Interviewer: The target is juvenile hormone acid O-methyltransferase from Nephilidae, possibly just one domain of it, and the starting design is an 85-residue minibinder.

Target: MDGGNYTKLISIHCFNWLKDQKTGFQAAYDLLKPGGEAAFLFGLQSPYYDGIIETGNHPKYNSYLKDADYCIPESYRDNYDSSNYKKMLEDIGFQIVHCMDEIKEDILPSDQEFKDIFYSVCPLVKHLPEHLKEEFKNDLFENILKHNGRSKAGLPIHRCRKVEIFVRKEK

Starting design: SALDRIADRLEEELSKFYTEVEVEVLEDPDGNEILRIEPRNPRRKFAPILGLVILINEDDLTVVILLIDPDGELLSDESFISIAR

In silico complex, binder last:
């Protein structure tokens, strides 16, 4: 099983999209050579997920989204933290070098930038009729923003919890 | 070092997709090399870029970069980068 070809693997913002994160970590383990290293960074809890759920469930939109995949990760639904991932990674066979979660705060340069970023990654938009998309974008923005508010300069804040992982495959 | 050359190439390649990229080779107290990669602010034409996977083989200087959208599709046909010695 140790026929992996890579000495380093870096994964950024991928694991928050996976339905089965343990299988994903196992695949990463299998890709590494003995002595190889891997790093992972992804979100756990975020006002973005709160906003998606609140906006999508609103009567104005929810009939179009009955069968839509909201893409809410297991880590959010089950309130995972770094200890959950440490155990998962150890069970696979990784040596833990670093596994910590922390709050990250980003102050965005404008409301429009904030809207564009979160609208562009929202999986619900493609299911909506065109005439509702702009209203949805604005509602989503407000539903995300209310959790974090604005800086003293009036700029929108995105504050979320992320996990940072660094692991090694034994030689 | 091989990792320094890989870091330079990563910064060059990732700058095609992100407006701000920091790739650094650092050294821990035991003298081990640490690769730190911080790509920020996907360029607007790649706005749906949600994930980044980088695979490195330091022995033959192979680098594979995968850009992944929420639907699981590859966004770049530059999924393999080889660095000559």
């Amino acid at each position: 099983m140790d026929g992996g070809n890579y000495t380093k693997l870096i994964s950024i913002h991928c694991f928050n999209w996976l339905k089965d994160q343990k299988t994903g970590f196992q695949a990463a383990y299998d890709l590494l050579k003995p002595g190889g290293e891997a790093a992972f960074l992804f979100g756990l809890q975020s006002p973005y997920y709160d906003g998606i759920i609140e906006t999508g469930n609103h009567p104005k939109y929810n009939s179009y989204l009955k069968d839509a995949d909201y893409c809410i990760p297991e880590s959010y639904r089950d309130n995972y933290d770094s200890s959950n991932y440490k155990k998962m990674l150890e069970d696979i066979g990784f040596q833990i070098v670093h596994c910590m979660d922390e709050i990250k705060e980003d102050i965005l340069p404008s409301d429009q930038e904030f809207k564009d970023i979160f609208y562009s990654v929202c999986p619900l938009v493609k299911h909506l009729p065109e005439h509702l998309k702009e209203e949805f974008k604005n509602d989503l923005f407000e539903n995300i923003l209310k959790h974090n508010g604005r800086s003293k300069a009036g700029l929108p804040i995105h504050r979320c919890r992320k996990v940072e992982i660094f692991v090694r495959k034994e030689k | 070092s091989a990792l320094d050359r890989i870091a330079d190439r990563l910064e060059e390649e990732l700058s095609k997709f992100y407006t701000e990229v920091e790739v650094e080779v650092l050294e821990d107290p035991d003298g081990n090399e640490i690769l730190r990669i911080e790509p920020r602010n996907p360029r607007r034409k790649f706005a749906p870029i949600l994930g980044l996977v980088i695979l490195i083989n330091e022995d033959d200087l192979t680098v594979v970069i995968l850009l992944i959208d929420p639907d699981g599709e590859l966004l770049s046909d530059e999924s393999f980068i080889s660095i000559a010695r």

How does the binder sit?

Designer: Its third strand pairs with a target strand, making backbone hydrogen bonds to target Thr7, Lys8, Ile10 and Ile12. Binder Leu50 and Pro70 rest against target Trp17, and loop residues form salt bridges around the edges. All structures and binding outcomes here are in silico predictions, not measurements.

Interviewer: The first step is Ile54Arg. Ile54, in the third strand, shares backbone hydrogen bonding with target Ile10 and packs against it. What happens?

Designer: The substitution is computed to be strongly unfavorable, and no reliable pose emerges. A long, charged side chain probably suits this hydrophobic contact poorly.

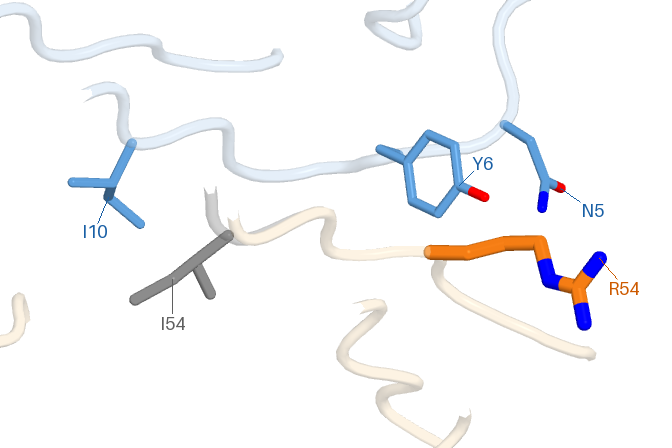
Ile54Arg laid onto the earlier pose near target Asn5, Tyr6 and Ile10, with the old side chain gray, the new one orange and target residues blue. Each close-up shows one of several predicted models, with close polar atoms joined by dashes; the discussion ignores those that don't recur across predictions.

Interviewer: What about Ile54Met with Ile56Val? Ile56 hydrogen-bonds to the backbone of target Thr7 and Lys8 and leans on Lys8.

Designer: The pair scores far below the starting design, and its placement is uncertain. Methionine loses the beta-branching that suits a strand, while valine offers less packing surface. Either could be responsible.

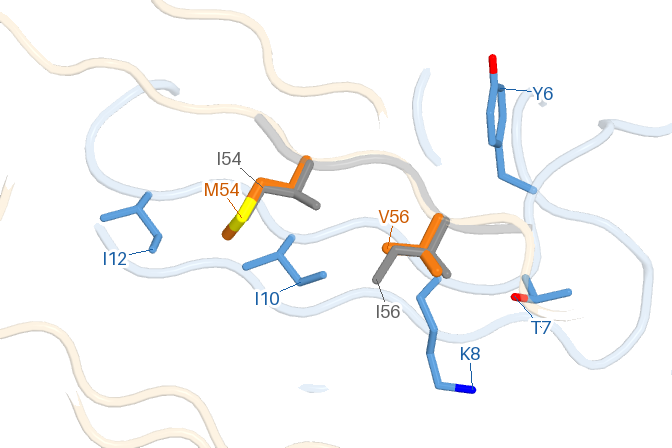
Ile54Met and Ile56Val with target Tyr6, Thr7, Lys8, Ile10 and Ile12.

Interviewer: And Glu58His? This loop glutamate hydrogen-bonds to target Thr7, touches both Thr7 and Lys8, and forms a salt bridge with Lys8.

Designer: It is expected to reduce affinity. Histidine keeps the hydrogen bonds and packing, but the salt bridge goes, as does binder Leu3's contact with target Lys8. The negative charge seems to matter.

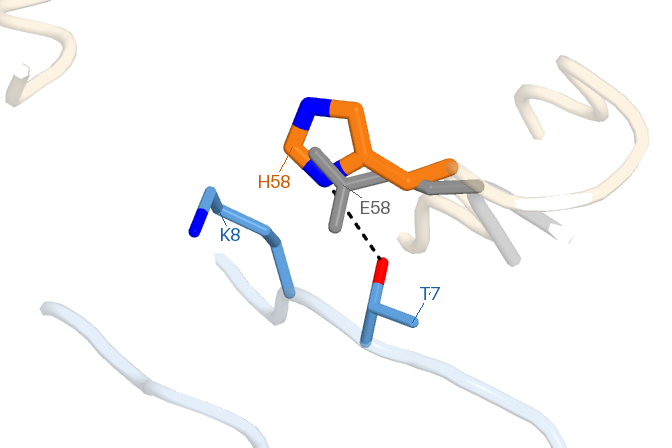
Glu58His beside target Thr7 and Lys8.

Interviewer: Next come Ala47Ser and Leu52Phe. The backbone of loop residue Ala47 hydrogen-bonds to target Ser120, while Leu52 pairs with target Ile12 and packs against it.

Designer: Together they outperform the starting design in silico and become the running best. Ser47 only grazes target Ser120, and Phe52 keeps both interactions with Ile12. Binder Leu35 gains contact with target Ile10, and binder Arg36 with target Phe166, though it also nears the like-charged target Lys104. The aromatic ring may fill the interface better, but neither substitution can be credited alone.

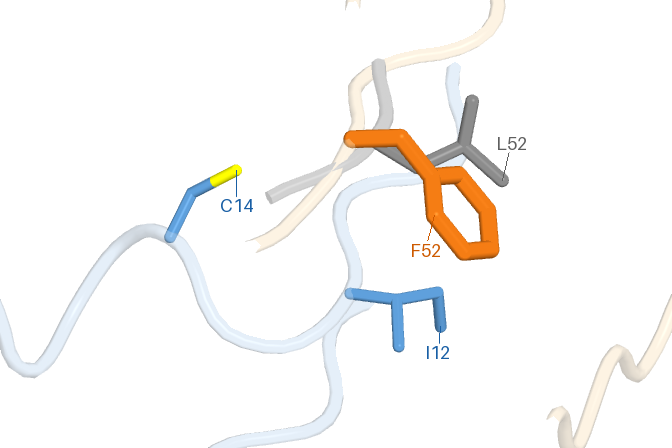
Leu52Phe with target Ile12 and Cys14.

Interviewer: How does Ile54Val fare, at the position facing target Ile10?

Designer: It is computed to be favorable and is carried forward. Valine keeps the backbone pairing and the packing, so the contacts don't explain the gain. Perhaps a smaller side chain that is still beta-branched fits more comfortably.

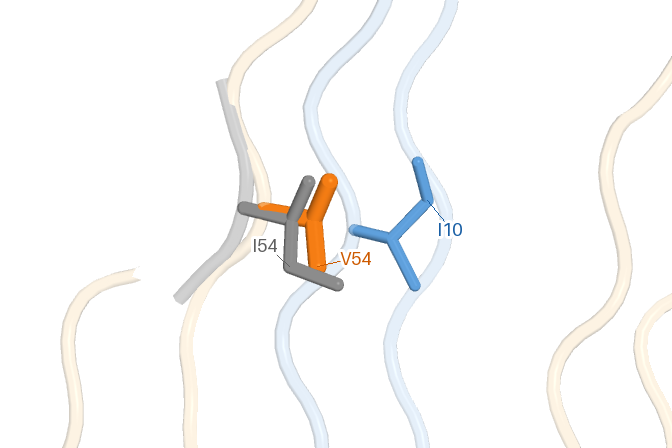
Ile54Val against target Ile10.

Interviewer: And Pro48Glu, in the loop where proline rests on target Ser120?

Designer: It scores about level with the running best, which stays as it is. Glu48 hardly reaches target Ser120, but the backbone of binder Ser47 gains a hydrogen bond to it. The two effects may cancel.

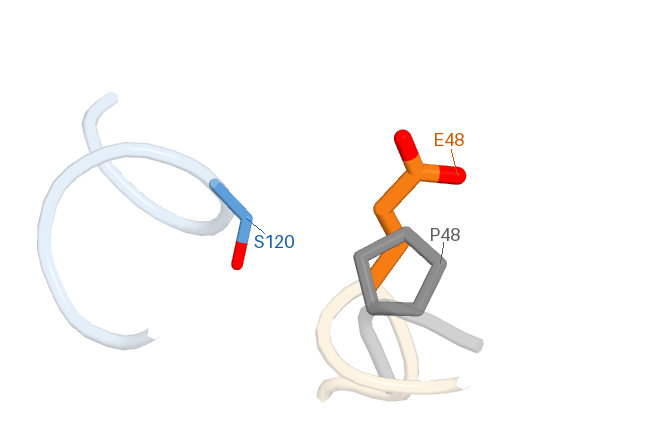
Pro48Glu near target Ser120.

Interviewer: What does Val54Leu do to the pairing and packing with target Ile10?

Designer: It underperforms badly in silico. Both interactions survive, while binder Val53 gains contact with target Cys14 and binder Arg36 loses target Phe166. That hardly explains so large a drop. Since valine and isoleucine both fare better than leucine, I infer that this position prefers beta-branching.

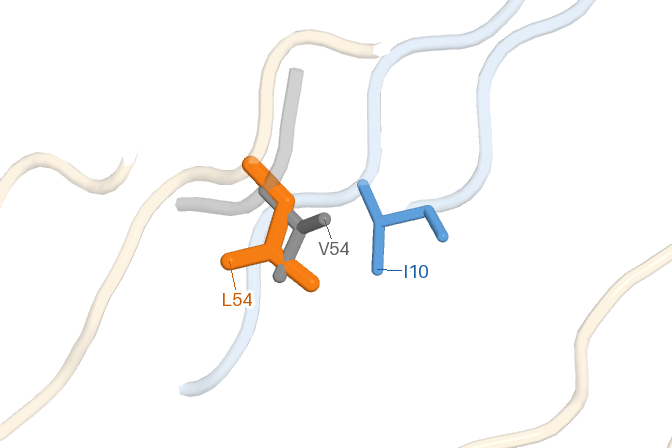
Val54Leu against target Ile10.

Interviewer: Then there is Leu50Ala, in the third strand, where leucine contacts target Trp17 and Val121.

Designer: This is expected to enhance affinity, and it joins the running best. Alanine keeps Trp17 and gives up Val121. Meanwhile binder Pro70 regains contact with target Trp17, and binder Arg40 forms a salt bridge with target Asp106. Removing bulk may let the surrounding surfaces settle together.

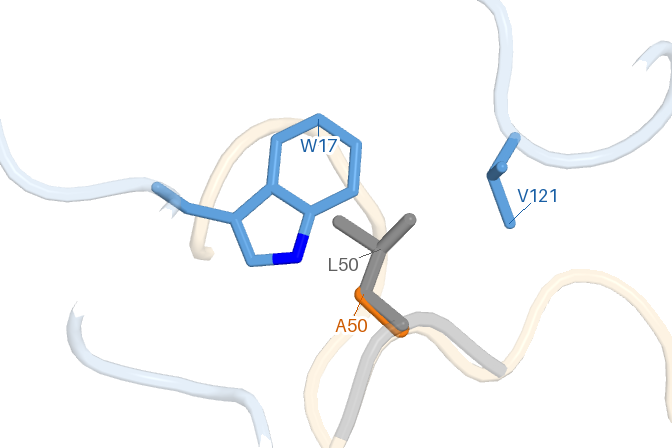
Leu50Ala with target Trp17 and Val121.

Interviewer: What about Glu33Leu? The backbone of this second-strand glutamate hydrogen-bonds to target Lys8.

Designer: It scores far below the running best. Leu33 merely brushes target Lys8 and Glu37, and the hydrogen bond is gone. Binder Val53 gains target Leu9 and binder Asp28 leaves the like-charged target Glu37, without compensating. Leucine has the same backbone groups, so it probably disturbs the local geometry.

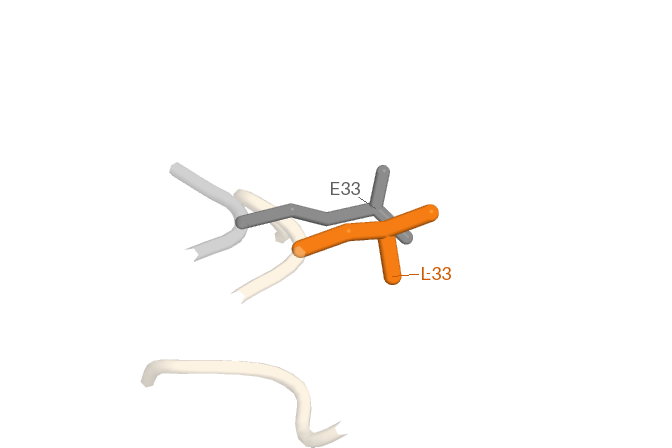
Glu33Leu, with no target residue close enough to be drawn.

Interviewer: And Val53Thr, where valine lies against target Ser11 in the paired strand?

Designer: A large reduction in affinity is expected. Threonine keeps that contact, adds a hydrogen bond to Ser11 and touches target Leu9. However, binder Glu33 loses its bond to target Lys8, binder Arg36 loses target Phe166, and binder Asp28 moves from target Glu37. Burying a hydroxyl may cost more than its hydrogen bond repays.

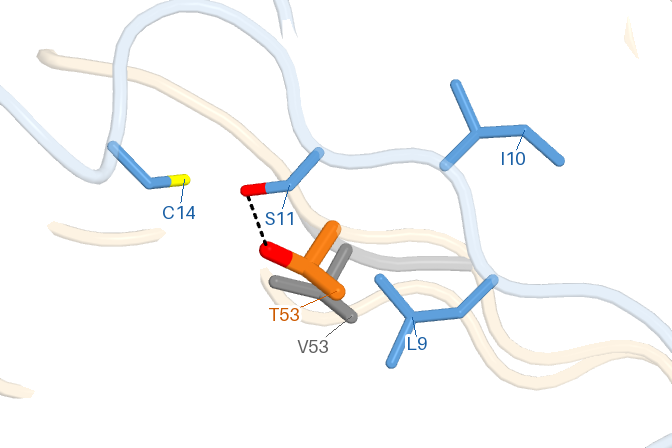
Val53Thr among target Leu9, Ile10, Ser11 and Cys14.

Interviewer: Suppose Val53Thr comes with Asp69Asn, at a loop position with no lasting target contact?

Designer: The combination is computed to be strongly unfavorable. Thr53 makes the same contacts as before, Asn69 makes no stable ones, and binder Val54 stops packing against target Ile10. Threonine alone could account for the drop, so we learn little about Asn69.

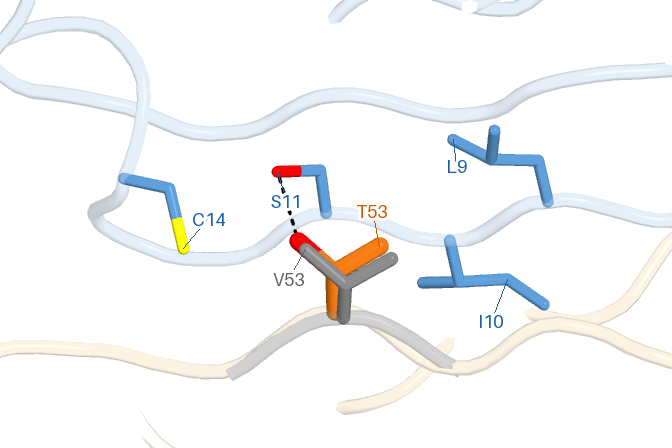
Val53Thr in the double variant, with target Leu9, Ile10, Ser11 and Cys14.

Interviewer: How about Ile34Met, where the second strand meets target Phe166?

Designer: It is computed to be roughly neutral and isn't kept. Methionine holds on to Phe166 and also reaches target Glu37, suggesting some latitude in hydrophobic shape here.

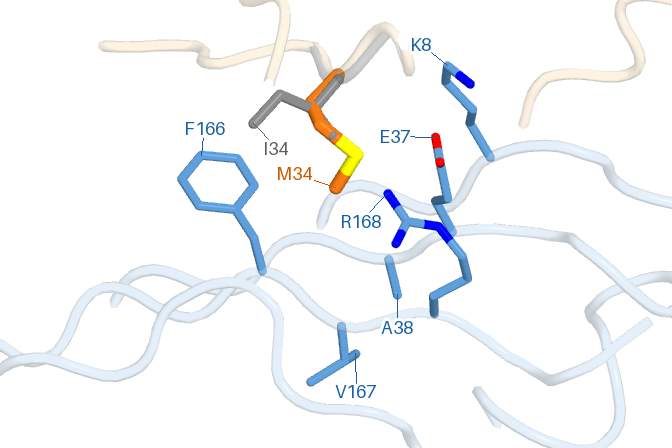
Ile34Met near target Lys8, Glu37, Ala38, Phe166, Val167 and Arg168.

Interviewer: And Gly72Ala? That loop glycine has no consistent contact with the target.

Designer: It underperforms by a wide margin in silico. Alanine makes no steady contact either, yet the pose shifts. Binder Pro48 meets target Ile117, and binder Ile49 engages target Trp17 and Phe118, while binder Glu33 and Leu35 let go of target Lys8 and Ile10. The loop may need a backbone shape that glycine adopts more easily.

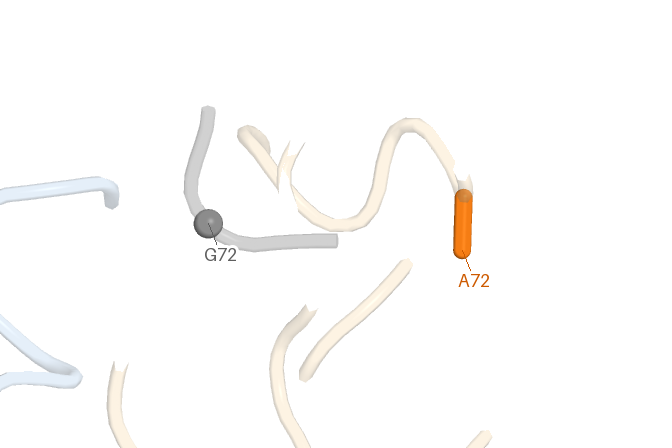
Gly72Ala with the old binder laid onto the new pose and no target residue close enough to be drawn.

Interviewer: What if Gly72Ala is combined with Asp59Glu, where the loop aspartate forms a salt bridge with target Lys33?

Designer: That scores far below the running best. Glu59 scarcely touches target Lys33, Ala72 still has no steady partner, and binder Val53 picks up target Leu9. Losing the bridge may hurt, but Gly72Ala already causes a large drop alone.

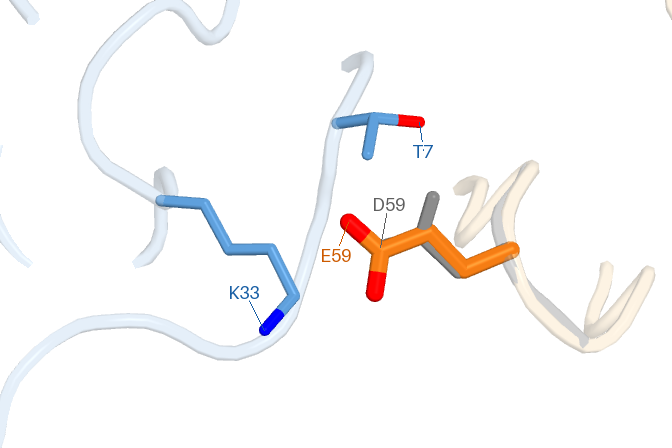
Asp59Glu with target Thr7 and Lys33.

Interviewer: And Asp28Leu? This first-strand aspartate sits near the like-charged target Glu37.

Designer: Little change in affinity is expected, so it isn't adopted. Leucine removes the repulsion and contacts target Val97. Binder Leu26 gains target Phe166, and binder Asn32 and Ile34 engage target Glu37, but binder Arg36 leaves target Phe166 and Lys104. It looks like an even trade.

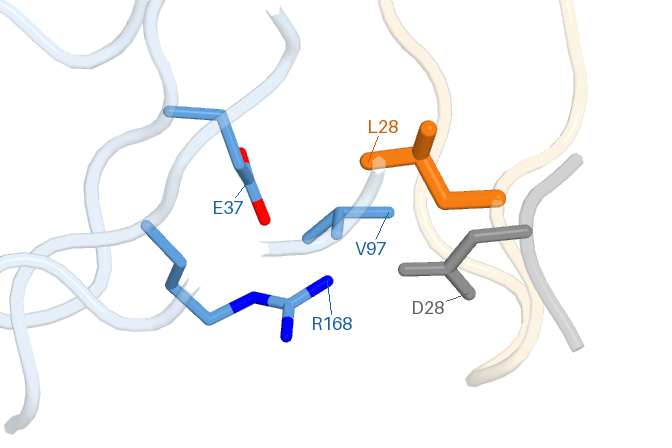
Asp28Leu with target Glu37, Val97 and Arg168.

Interviewer: Which design is the best overall?

Designer: The one carrying Ala47Ser, Leu50Ala, Leu52Phe and Ile54Val. It scores far above the start, with a confidently predicted interface.

Final design: SALDRIADRLEEELSKFYTEVEVEVLEDPDGNEILRIEPRNPRRKFSPIAGFVVLINEDDLTVVILLIDPDGELLSDESFISIAR

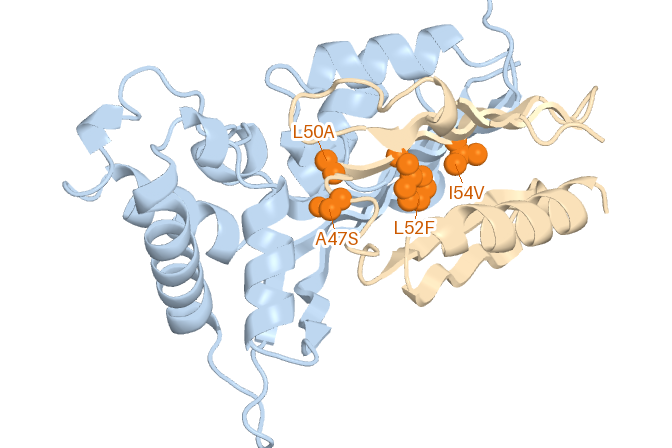
The final complex, with the target pale blue, the binder pale orange and side chains that differ from the start as orange spheres.

Interviewer: So what does this target want from a binder?

Designer: The predictions favor a strand paired along target Thr7 to Ile12. On the binder, they favor compact, beta-branched valine at 54 against target Ile10, nonpolar valine at 53, and small alanine at 50 beside target Trp17. Phenylalanine at 52 suits target Ile12, though its support comes only together with Ser47. Around that core, they favor keeping binder Glu58 and Glu33 for target Lys8, and glycine at 72. Binder positions 28, 34 and 48 appear more forgiving. They disfavor arginine or leucine at 54, threonine at 53, leucine at 33, histidine at 58 and alanine at 72.